# Shaping a minibinder for a bacterial response regulator

The target is a response regulator from Gammaproteobacteria, and the sequence used here may be just one domain of it. Its binding site centres on a helix rich in lysine, arginine and tyrosine, bordered by a strand and loop. Helices from later in the chain add a largely nonpolar flank.

Target sequence: MSSQTVWLPTALYTALIRLQMDDFTAIGFVNAIFGDKAESQIRKRRYTFIYRHLIKLVNQGLLKRKNVDDGRRFSHFIRTPKFDEVHFKEEFIGPDALVTESGKERELETYESVLEGLSARAQHYRQALQECDSMLTEYQELRSDFSILDLAIERAINHTVAESRDLRGRLEAVERLLRGLMAFRSAS

The binder is a helical protein of 89 residues that meets this site mainly through its third and fourth helices.

Starting binder sequence: MSTFEEIISRIQRLAEIARAQGKEDDVRAYEETMRILREQRPKLEESELQEILSFARFHEILVELGVMKAENLLNFVQDYFNFVAEERQ

A model of the two together, with the target as the first chain:
């Protein structure tokens, strides 16, 4: 059974982990973390920020959104069994960083941050693959020069090939996401 | 182009893409979203339209990444209008 780490902004970590909230509405979540006394525009921004992160957790299978029933006007979010299987870490990102112009600046930073993160991952994988290629070349030369090392070099080659295969898979996944994001931006 | 027209234009493009992919449930969710937005348009302030546009842009990115469903946009719009209505009371 694999364990995964999920990073939560401070507001979500506080509500979900420290306060152990379950079966809540987005507005209830906002009120619990930020209080209900703020200017209308600030409350709207907090609502959409929280809603975005709740939906991310729903899509990861950690929360389940319960559809609005007759007599209810708001969706409820409840924990799934998978919630207890994940290790949560707190990401010290403030939702109240000064947002001055209708959230536009916030939106651009989020998109740019995703592109930068994916690009950095891709570059890291490409560099690691280049290192694997260099290691394999050296092992082939060492095997040719020193027959007494044959068993140790065979094990090193097998390990490096396995690592290279894993890195190529990771790189392909990231590059597919990058190509999708770039195509979407160009279509805009 | 007004903020409202921008929101509708983005959702229409998403519906066209979903239709080309044969995803009829997604098309219906986007069409229902646009219907609700047009119905509520006279009651919406610019700041509310900006928040909806912000969420629509977020939605577009996540749909392209394959991690968000069209239903999530519809649910947001429904929940957001209820939230706004409660705030005005």
């Amino acid at each position: 059974m694999s364990s995964q780490t999920v990073w939560l902004p401070t507001a979500l970590y506080t509500a979900l982990i420290r306060l152990q909230m379950d079966d809540f509405t987005a507005i209830g979540f906002v009120n619990a973390i930020f209080g209900d006394k703020a200017e209308s525009q600030i409350r709207k921004r907090r609502y959409t920020f929280i809603y975005r992160h709740l939906i991310k957790l729903v899509n990861q299978g950690l929360l389940k959104r319960k559809n609005v029933d007759d007599g209810r006007r708001f969706s409820h979010f409840i924990r799934t069994p998978k919630f207890d299987e994940v290790h949560f870490k707190e990401e010290f990102i403030g939702p109240d960083a000064l947002v001055t112009e209708s959230g536009k600046e916030r939106e651009l930073e989020t998109y740019e941050s995703v592109l930068e993160g994916l690009s950095a991952r891709a570059q890291h994988y490409r560099q690691a693959l280049q290192e694997c290629d260099s290691m394999l070349t050296e092992y082939q030369e060492l095997r040719s020069d020193f027959s007494i090392l044959d068993l140790a070099i065979e094990r090193a080659i097998n390990h490096t090939v396995a690592e290279s295969r894993d890195l190529r898979g990771r790189l392909e996944a990231v590059e597919r996401l990058l190509r999708g994001l770039m195509a979407f931006r160009s279509a805009s | 182009m007004s903020t409202f027209e921008e929101i509708i234009s983005r959702i229409q493009r998403l519906a066209e893409i979903a239709r080309a992919q044969g995803k009829e449930d997604d098309v219906r969710a986007y069409e229902e979203t646009m219907r609700i937005l047009r119905e509520q348009r006279p009651k919406l302030e610019e700041s509310e339209l900006q928040e909806i546009l912000s969420f629509a842009r977020f939605h577009e990115i996540l749909v392209e990444l394959g991690v968000m469903k069209a239903e999530n946009l519809l649910n947001f719009v429904q929940d957001y209008f209820n939230f706004v209505a409660e705030e005005r009371q």

All structures and binding outcomes described here are predicted by computation, and none has been measured. Each step makes one or more changes to the reference, meaning the best design so far, and is judged against it.

## The basic side chains and the nonpolar flank

Step 1 makes the change N75A in the binder's fourth helix, where Asn75 lies against the target's Arg65 and hydrogen-bonds to it. The modelled interface improves greatly, and the variant becomes the reference. Ala75 still touches Arg65, and a backbone hydrogen bond links it to the target's Tyr51. Nearby, the binder's Asp79 gains contact with the target's Phe74. A small side chain that favours a helix probably lets this segment sit more snugly.

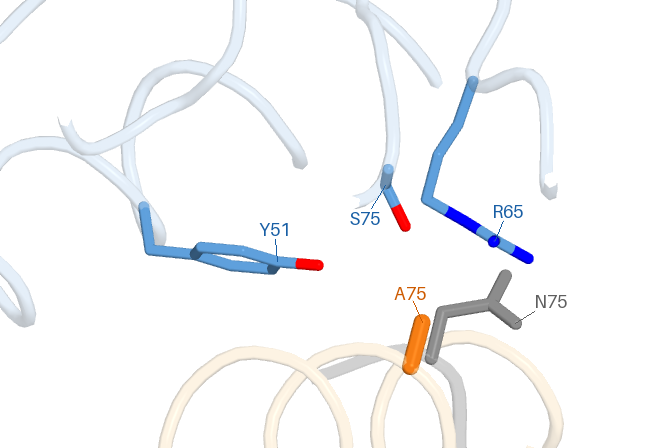
N75A is shown with the old side chain in gray, the new one in orange, and the target's Tyr51, Arg65 and Ser75 in blue. In every panel, a dashed line is a polar contact in that particular model; the text counts only contacts that most of the models share.

Step 2, E48W, replaces a third-helix glutamate that rests against the target's Lys44 and forms a salt bridge with it. The modelled interface deteriorates sharply, so Glu48 stays. Tryptophan still touches the lysine but cannot balance its charge, and the binder's Ser47 loses its hydrogen bond to the target's Gln41. Charge pairing seems to matter more here than bulk.

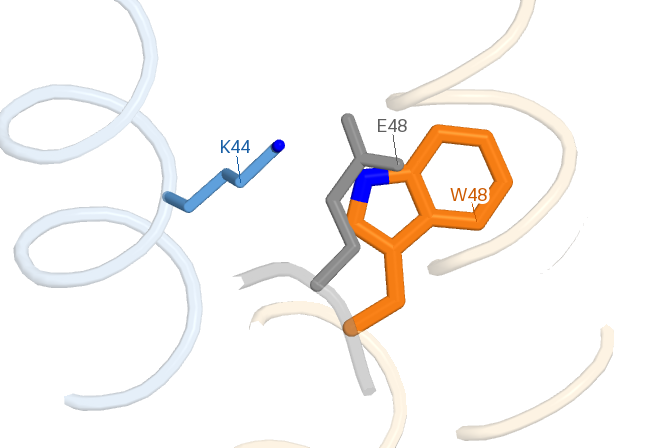
E48W is shown beside the target's Lys44.

Step 3 is E64A/M68S. The binder's Glu64, in the third helix, touches the target's Phe184, while Met68, in the following loop, touches the target's Ile55. The modelled interface improves, and both changes are carried forward. Ala64 keeps its contact, Ser68 only grazes the target, and the binder's Arg13 now reaches the target's Ser188. Removing a charge beside a nonpolar ring may help, though either change could be responsible.

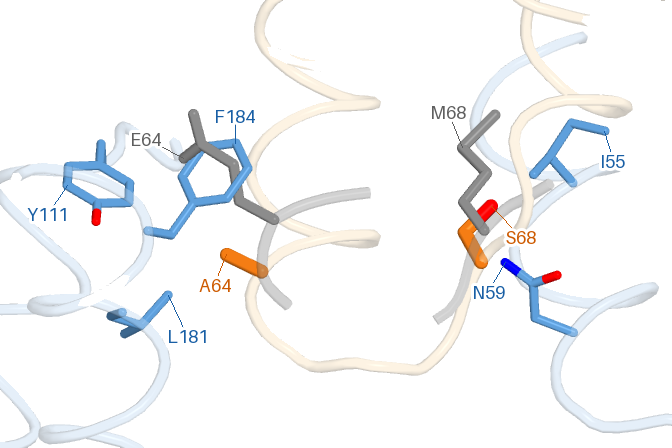
E64A/M68S is shown with target residues including Ile55, Asn59 and Phe184.

## The tyrosine face, its neighbouring loop and the rim

Step 4 combines E48Y/D79I. The binder's Glu48 pairs with the target's Lys44. Its Asp79, in the fourth helix, hydrogen-bonds to the target's Tyr51 and Ser75, lies against Phe74 and has a backbone hydrogen bond with Tyr47. A severe deterioration of the modelled interface follows, and the pair is dropped. The binder can no longer be placed reliably, so its new contacts are unknown. Losing either set of polar interactions could be the cause.

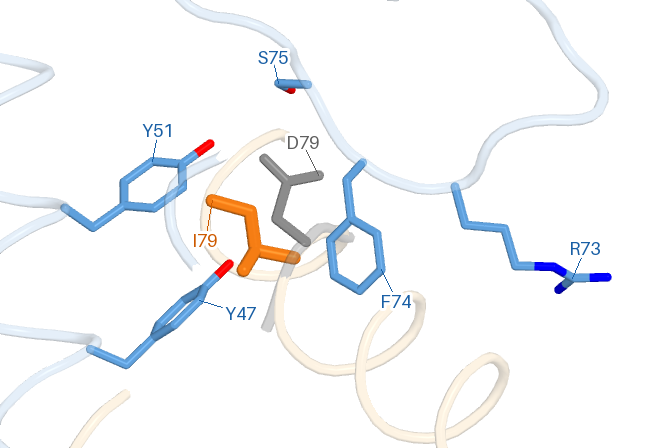
D79I is laid onto the earlier design's pose, near the target's Tyr47, Tyr51, Phe74 and Ser75.

In step 5, R57L/E86L, the binder's Arg57 starts with no consistent partner, while its Glu86 touches the target's Phe74. The modelled interface is essentially unchanged, and the reference stands. Leu57, in the third helix, reaches the target's Leu108, but Leu86, in the fourth, makes no lasting contact. The gain and loss may cancel, or both may be unimportant.

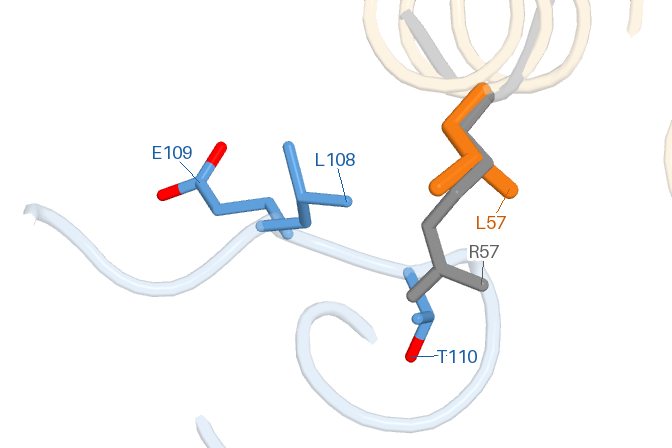
R57L is shown near the target's Leu108, Glu109 and Thr110.

Step 6 alters the third helix with S47D/I61V. The serine hydrogen-bonds to the target's Gln41 and Lys44, and the isoleucine rests on the target's Thr110 and Tyr111. The modelled interface holds level, and neither change is kept. Asp47 forms a salt bridge with Lys44, while Val61 retains the old partners and adds the target's Val114. These look like exchanges of similar value.

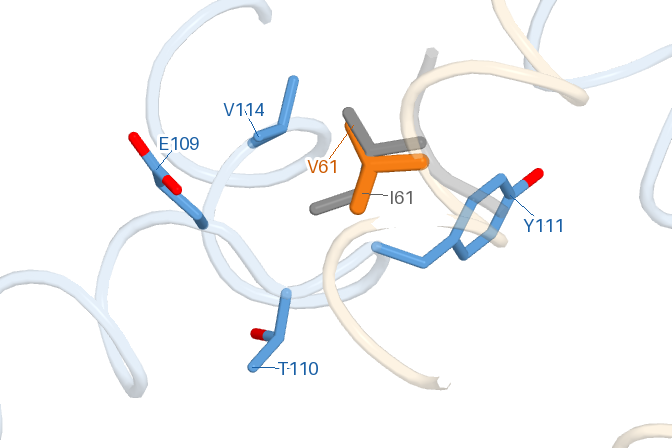
I61V is shown with the target's Thr110, Tyr111 and Val114.

Step 7, I61V/D79S, again shortens the isoleucine beside the target's Tyr111, and also replaces the aspartate bonded to the target's Tyr51 and Ser75. The modelled interface deteriorates greatly, and the variant is discarded. No dependable binding arrangement emerges. Because Val61 is tolerated in step 6, suspicion falls on Ser79, which is uncharged and may be too short to make the same hydrogen bonds.

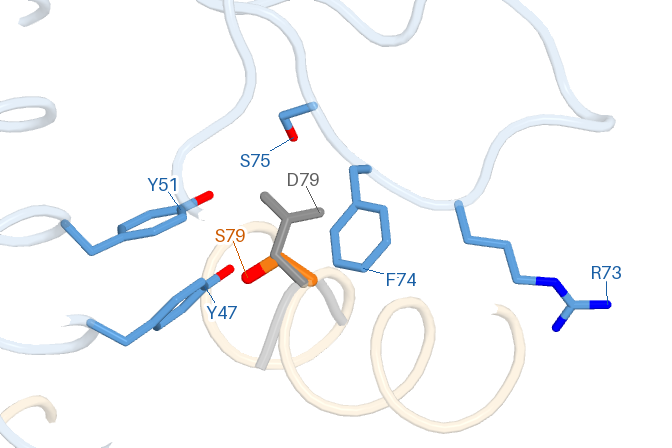
D79S is overlaid on the earlier design's pose, with the target's Tyr47, Tyr51, Phe74 and Ser75.

Step 8 introduces N82Y in the fourth helix, where the asparagine touches the target's Phe74 and hydrogen-bonds to the backbone of its Arg73. This makes little difference to the modelled interface, so Asn82 remains. Tyr82 lies against both loop residues without the hydrogen bond, which suggests that broader surface contact can stand in for it.

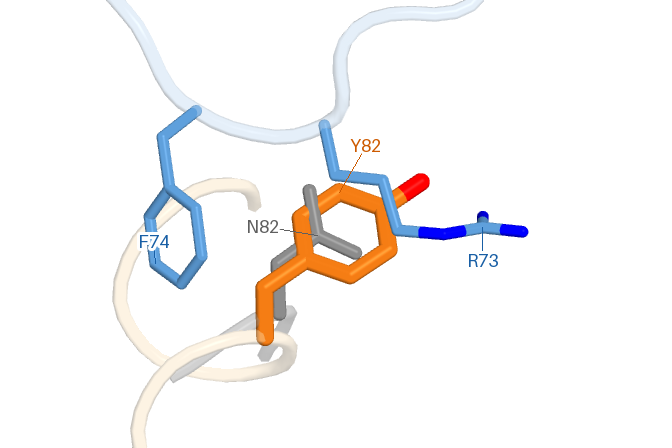
N82Y is shown beside the target's Arg73 and Phe74.

Step 9 is S47E/D79G. The binder's Ser47 bonds to the target's Gln41 and Lys44, and its Asp79 to the target's Tyr51 and Ser75. Here the modelled interface deteriorates steeply, and the reference is retained. Glu47 finds a salt bridge with the target's Arg45, but Gly79 hardly reaches the surface, and the binder's Glu45 and Glu51 lose hold of the target's Lys44. The missing aspartate is a likely cause, although Glu47 may contribute.

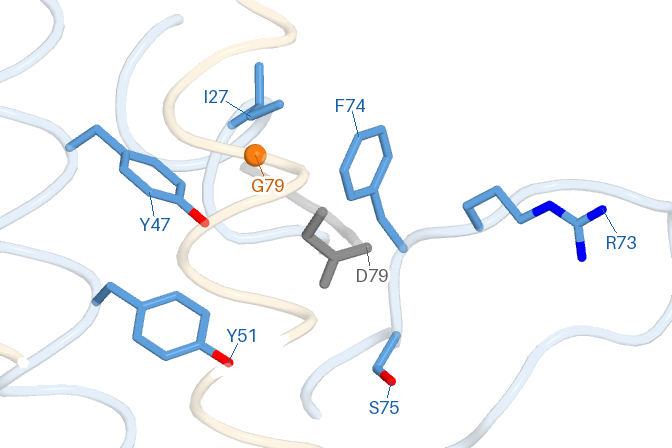
D79G is shown with target residues including Ile27, Tyr47, Tyr51 and Ser75.

## Along the target's central helix

Step 10, S54Q, lengthens a third-helix residue that hydrogen-bonds to the target's Arg52. The modelled interface is about as good as before, and the change is not adopted. Gln54 has no regular partner, while small gains and losses appear elsewhere. The serine's hydrogen bonding therefore seems dispensable.

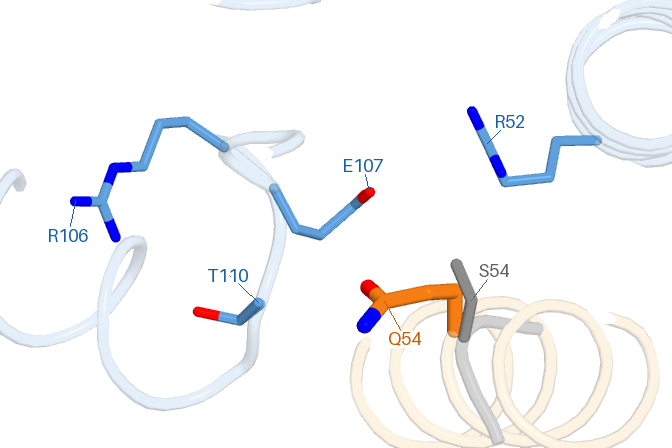
S54Q is shown near the target's Arg52, Arg106, Glu107 and Thr110.

Step 11 makes F55Y/E86D. The binder's Phe55, in the third helix, nestles among the target's Thr48, Tyr51 and Arg52, and its Glu86 touches the target's Phe74. With the modelled interface little altered, the reference stays. Tyr55 keeps the same neighbours, and Asp86 forms a salt bridge with the target's Arg73. The aromatic ring probably does the same job with or without a hydroxyl.

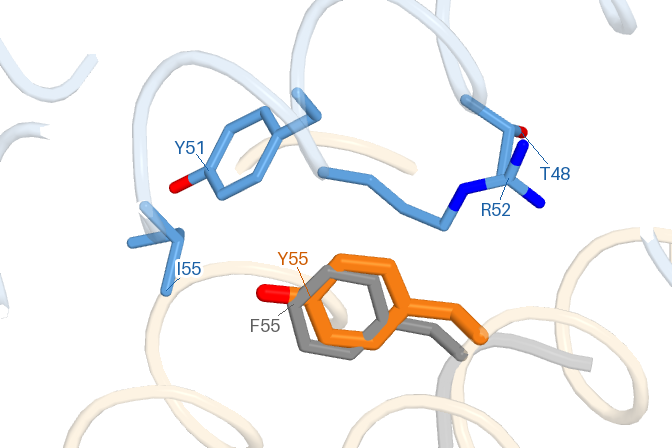
F55Y is shown among the target's Thr48, Tyr51, Arg52 and Ile55.

Step 12 changes the fourth helix with N72I/F76W. The asparagine touches the target's Ile55 and hydrogen-bonds to its Asn59, while the phenylalanine sits against the target's Tyr47 and Tyr51. The modelled interface deteriorates badly, and both changes are rejected. Ile72 keeps the Ile55 contact but loses the hydrogen bond, and Trp76 meets only Tyr51. The lost bond, an oversized ring or both could explain the result.

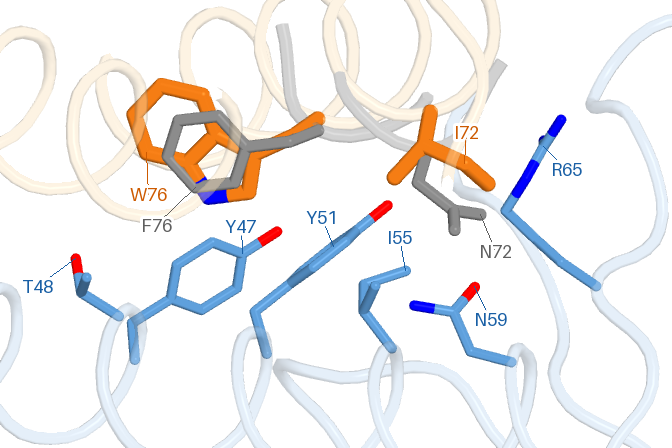
N72I/F76W is shown with target residues including Tyr47, Tyr51, Ile55 and Asn59.

In step 13, A75D replaces the binder alanine that touches the target's Arg65. The modelled interface deteriorates, so Ala75 is kept. Asp75 does form a salt bridge with Arg65, along with a backbone hydrogen bond to the target's Tyr51, so the contacts alone do not explain the decline. Taken with step 1, it suggests that this position suits a small, helix-favouring residue better than a larger polar one.

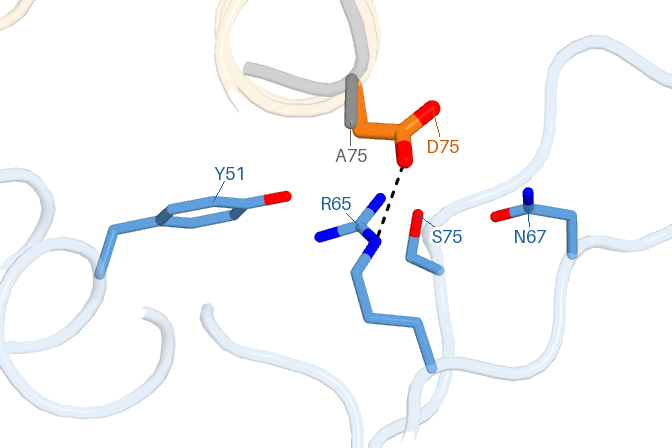
A75D is shown beside the target's Tyr51, Arg65, Asn67 and Ser75.

Step 14 is L62E/Y80F. The binder's Leu62, in the third helix, only brushes the target's Ile55 and Asn59, and its Tyr80, in the fourth, leans on the target's Tyr47. The pair improves the modelled interface and enters the reference. Glu62 hydrogen-bonds to Asn59, while Phe80 preserves the ring contact. The new bond may help, as may shedding a hydroxyl, but their effects cannot be separated.

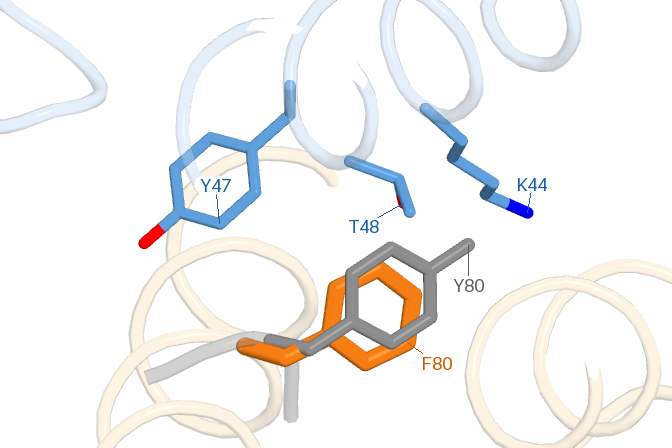
Y80F is shown with the target's Lys44, Tyr47 and Thr48.

Step 15, F55D/F76M, replaces binder rings that both lie against the target's Thr48 and Tyr51. Phe55 also meets the target's Arg52, and Phe76 its Tyr47. The deterioration of the modelled interface is large, and both phenylalanines stay. Asp55 trades the ring's contacts for a salt bridge with Arg52, and Met76 retains only Tyr51. A charge pair apparently cannot make up for the lost aromatic coverage.

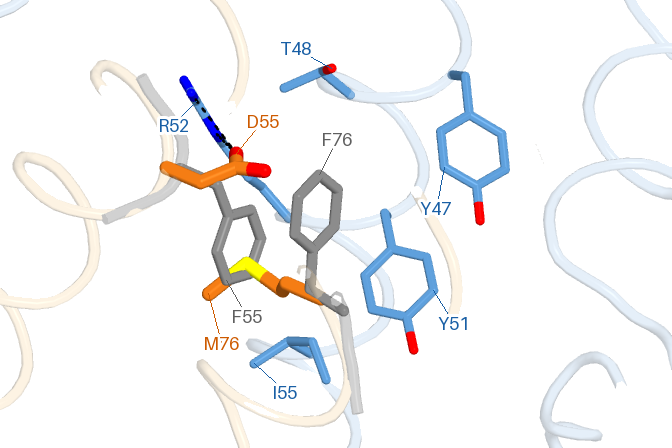
F55D/F76M is shown against the target's Tyr47, Thr48, Tyr51 and Arg52.

## From the flank to the aromatic centre

Step 16 makes R57H/I61E in the third helix, where the arginine has no settled partner and the isoleucine touches the target's Tyr111. The modelled interface neither improves nor deteriorates appreciably, and the reference is unchanged. Neither new side chain engages the target consistently. As in step 6, binder position 61 appears forgiving.

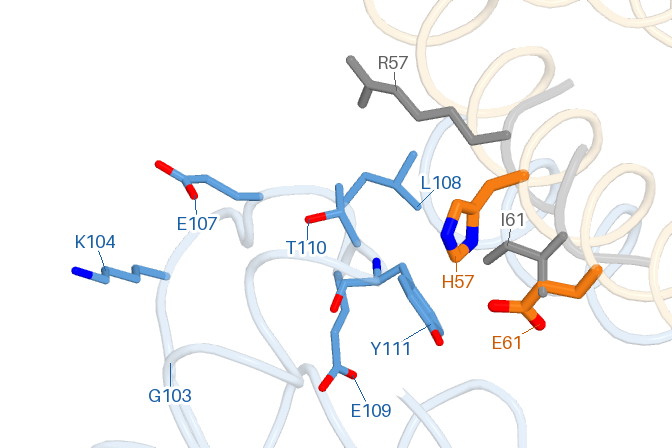
R57H/I61E is shown near target residues including Glu107, Leu108, Thr110 and Tyr111.

Step 17 combines I17V/F55Y. The binder's Ile17, in the first helix, touches the target's Phe184 and Ala187, while its Phe55 sits among the target's Thr48, Tyr51 and Arg52. The modelled interface remains much the same, and neither change is taken up. Val17 loses steady contact, whereas Tyr55 keeps the ring's partners. The isoleucine's contribution is probably minor.

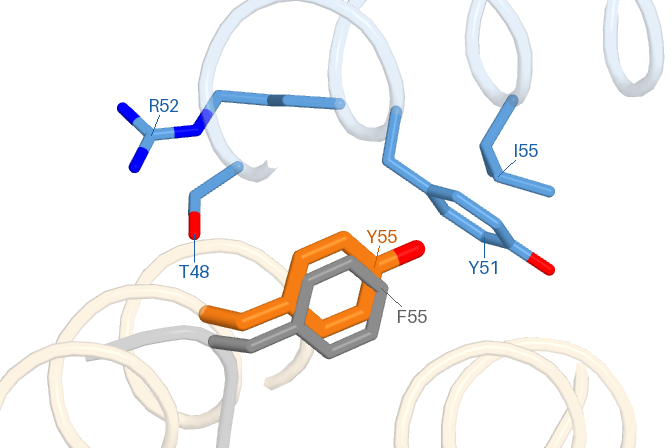
F55Y is shown with the target's Thr48, Tyr51, Arg52 and Ile55.

Step 18, E62K/D79Y, replaces the binder glutamate bonded to the target's Asn59 and the aspartate bonded to the target's Tyr51 and Ser75. The modelled interface deteriorates severely, and the pair is set aside. The prediction offers no trustworthy placement from which to read contacts. Tyrosine may be too bulky for the aspartate's niche, and lysine may be unwelcome on this basic surface.

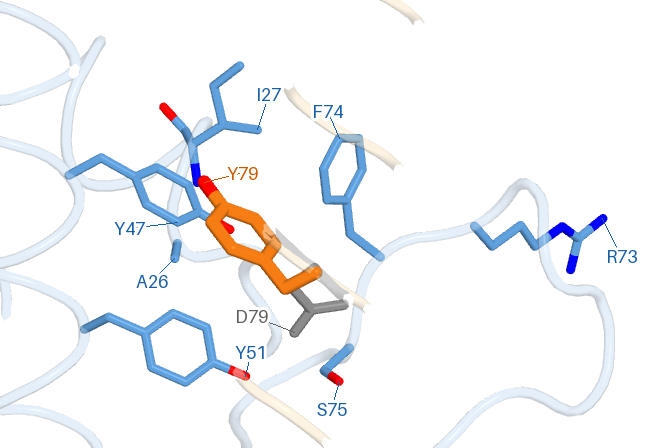
D79Y is placed on the earlier design's pose, near the target's Ile27, Tyr47, Tyr51, Phe74 and Ser75.

## The interface as a whole

The best design is the reference from step 14, which carries L62E/E64A/M68S/N75A/Y80F. Its interface is confidently modelled and greatly improved over the starting one.

Final binder sequence: MSTFEEIISRIQRLAEIARAQGKEDDVRAYEETMRILREQRPKLEESELQEILSFARFHEIEVALGVSKAENLLAFVQDFFNFVAEERQ

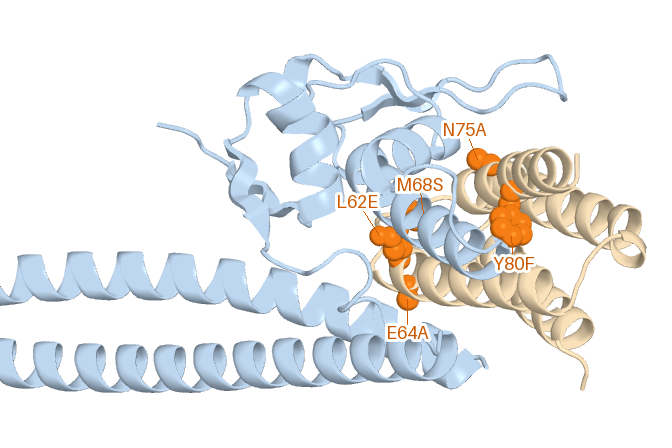
The whole final complex is shown with the target in pale blue, the binder in pale orange and the side chains that differ from the start as orange spheres.

The predictions favour aspartate at binder position 79, where it hydrogen-bonds to the target's Tyr51 and Ser75. Every variant lacking it fares far worse, although each also carries another change. One helical turn away, binder position 75 does better with alanine than with asparagine or aspartate, even though those residues make polar bonds to the target's Arg65.

Along the target's central helix, the favoured pattern is aromatic rings flanked by acids. The binder's Phe55, Phe76, Phe80 and Phe83 cover the surface around the target's Tyr47 and Tyr51, with tyrosine also acceptable at position 55. The binder's Glu45 and Glu48 pair with the target's Lys44, and its Glu87 with the target's Arg43, though positions 45, 83 and 87 are untested. Ala64 with Ser68, and Glu62 with Phe80, are favoured in the binder as pairs.

Binder positions 17, 54, 57, 61, 82 and 86 appear to leave room for variation. For predicted binding, the changes to avoid are replacing Asp79, exchanging Glu48 for an aromatic residue, putting asparagine or aspartate at position 75, removing the rings at 55 and 76 together, and combining Ile72 with Trp76.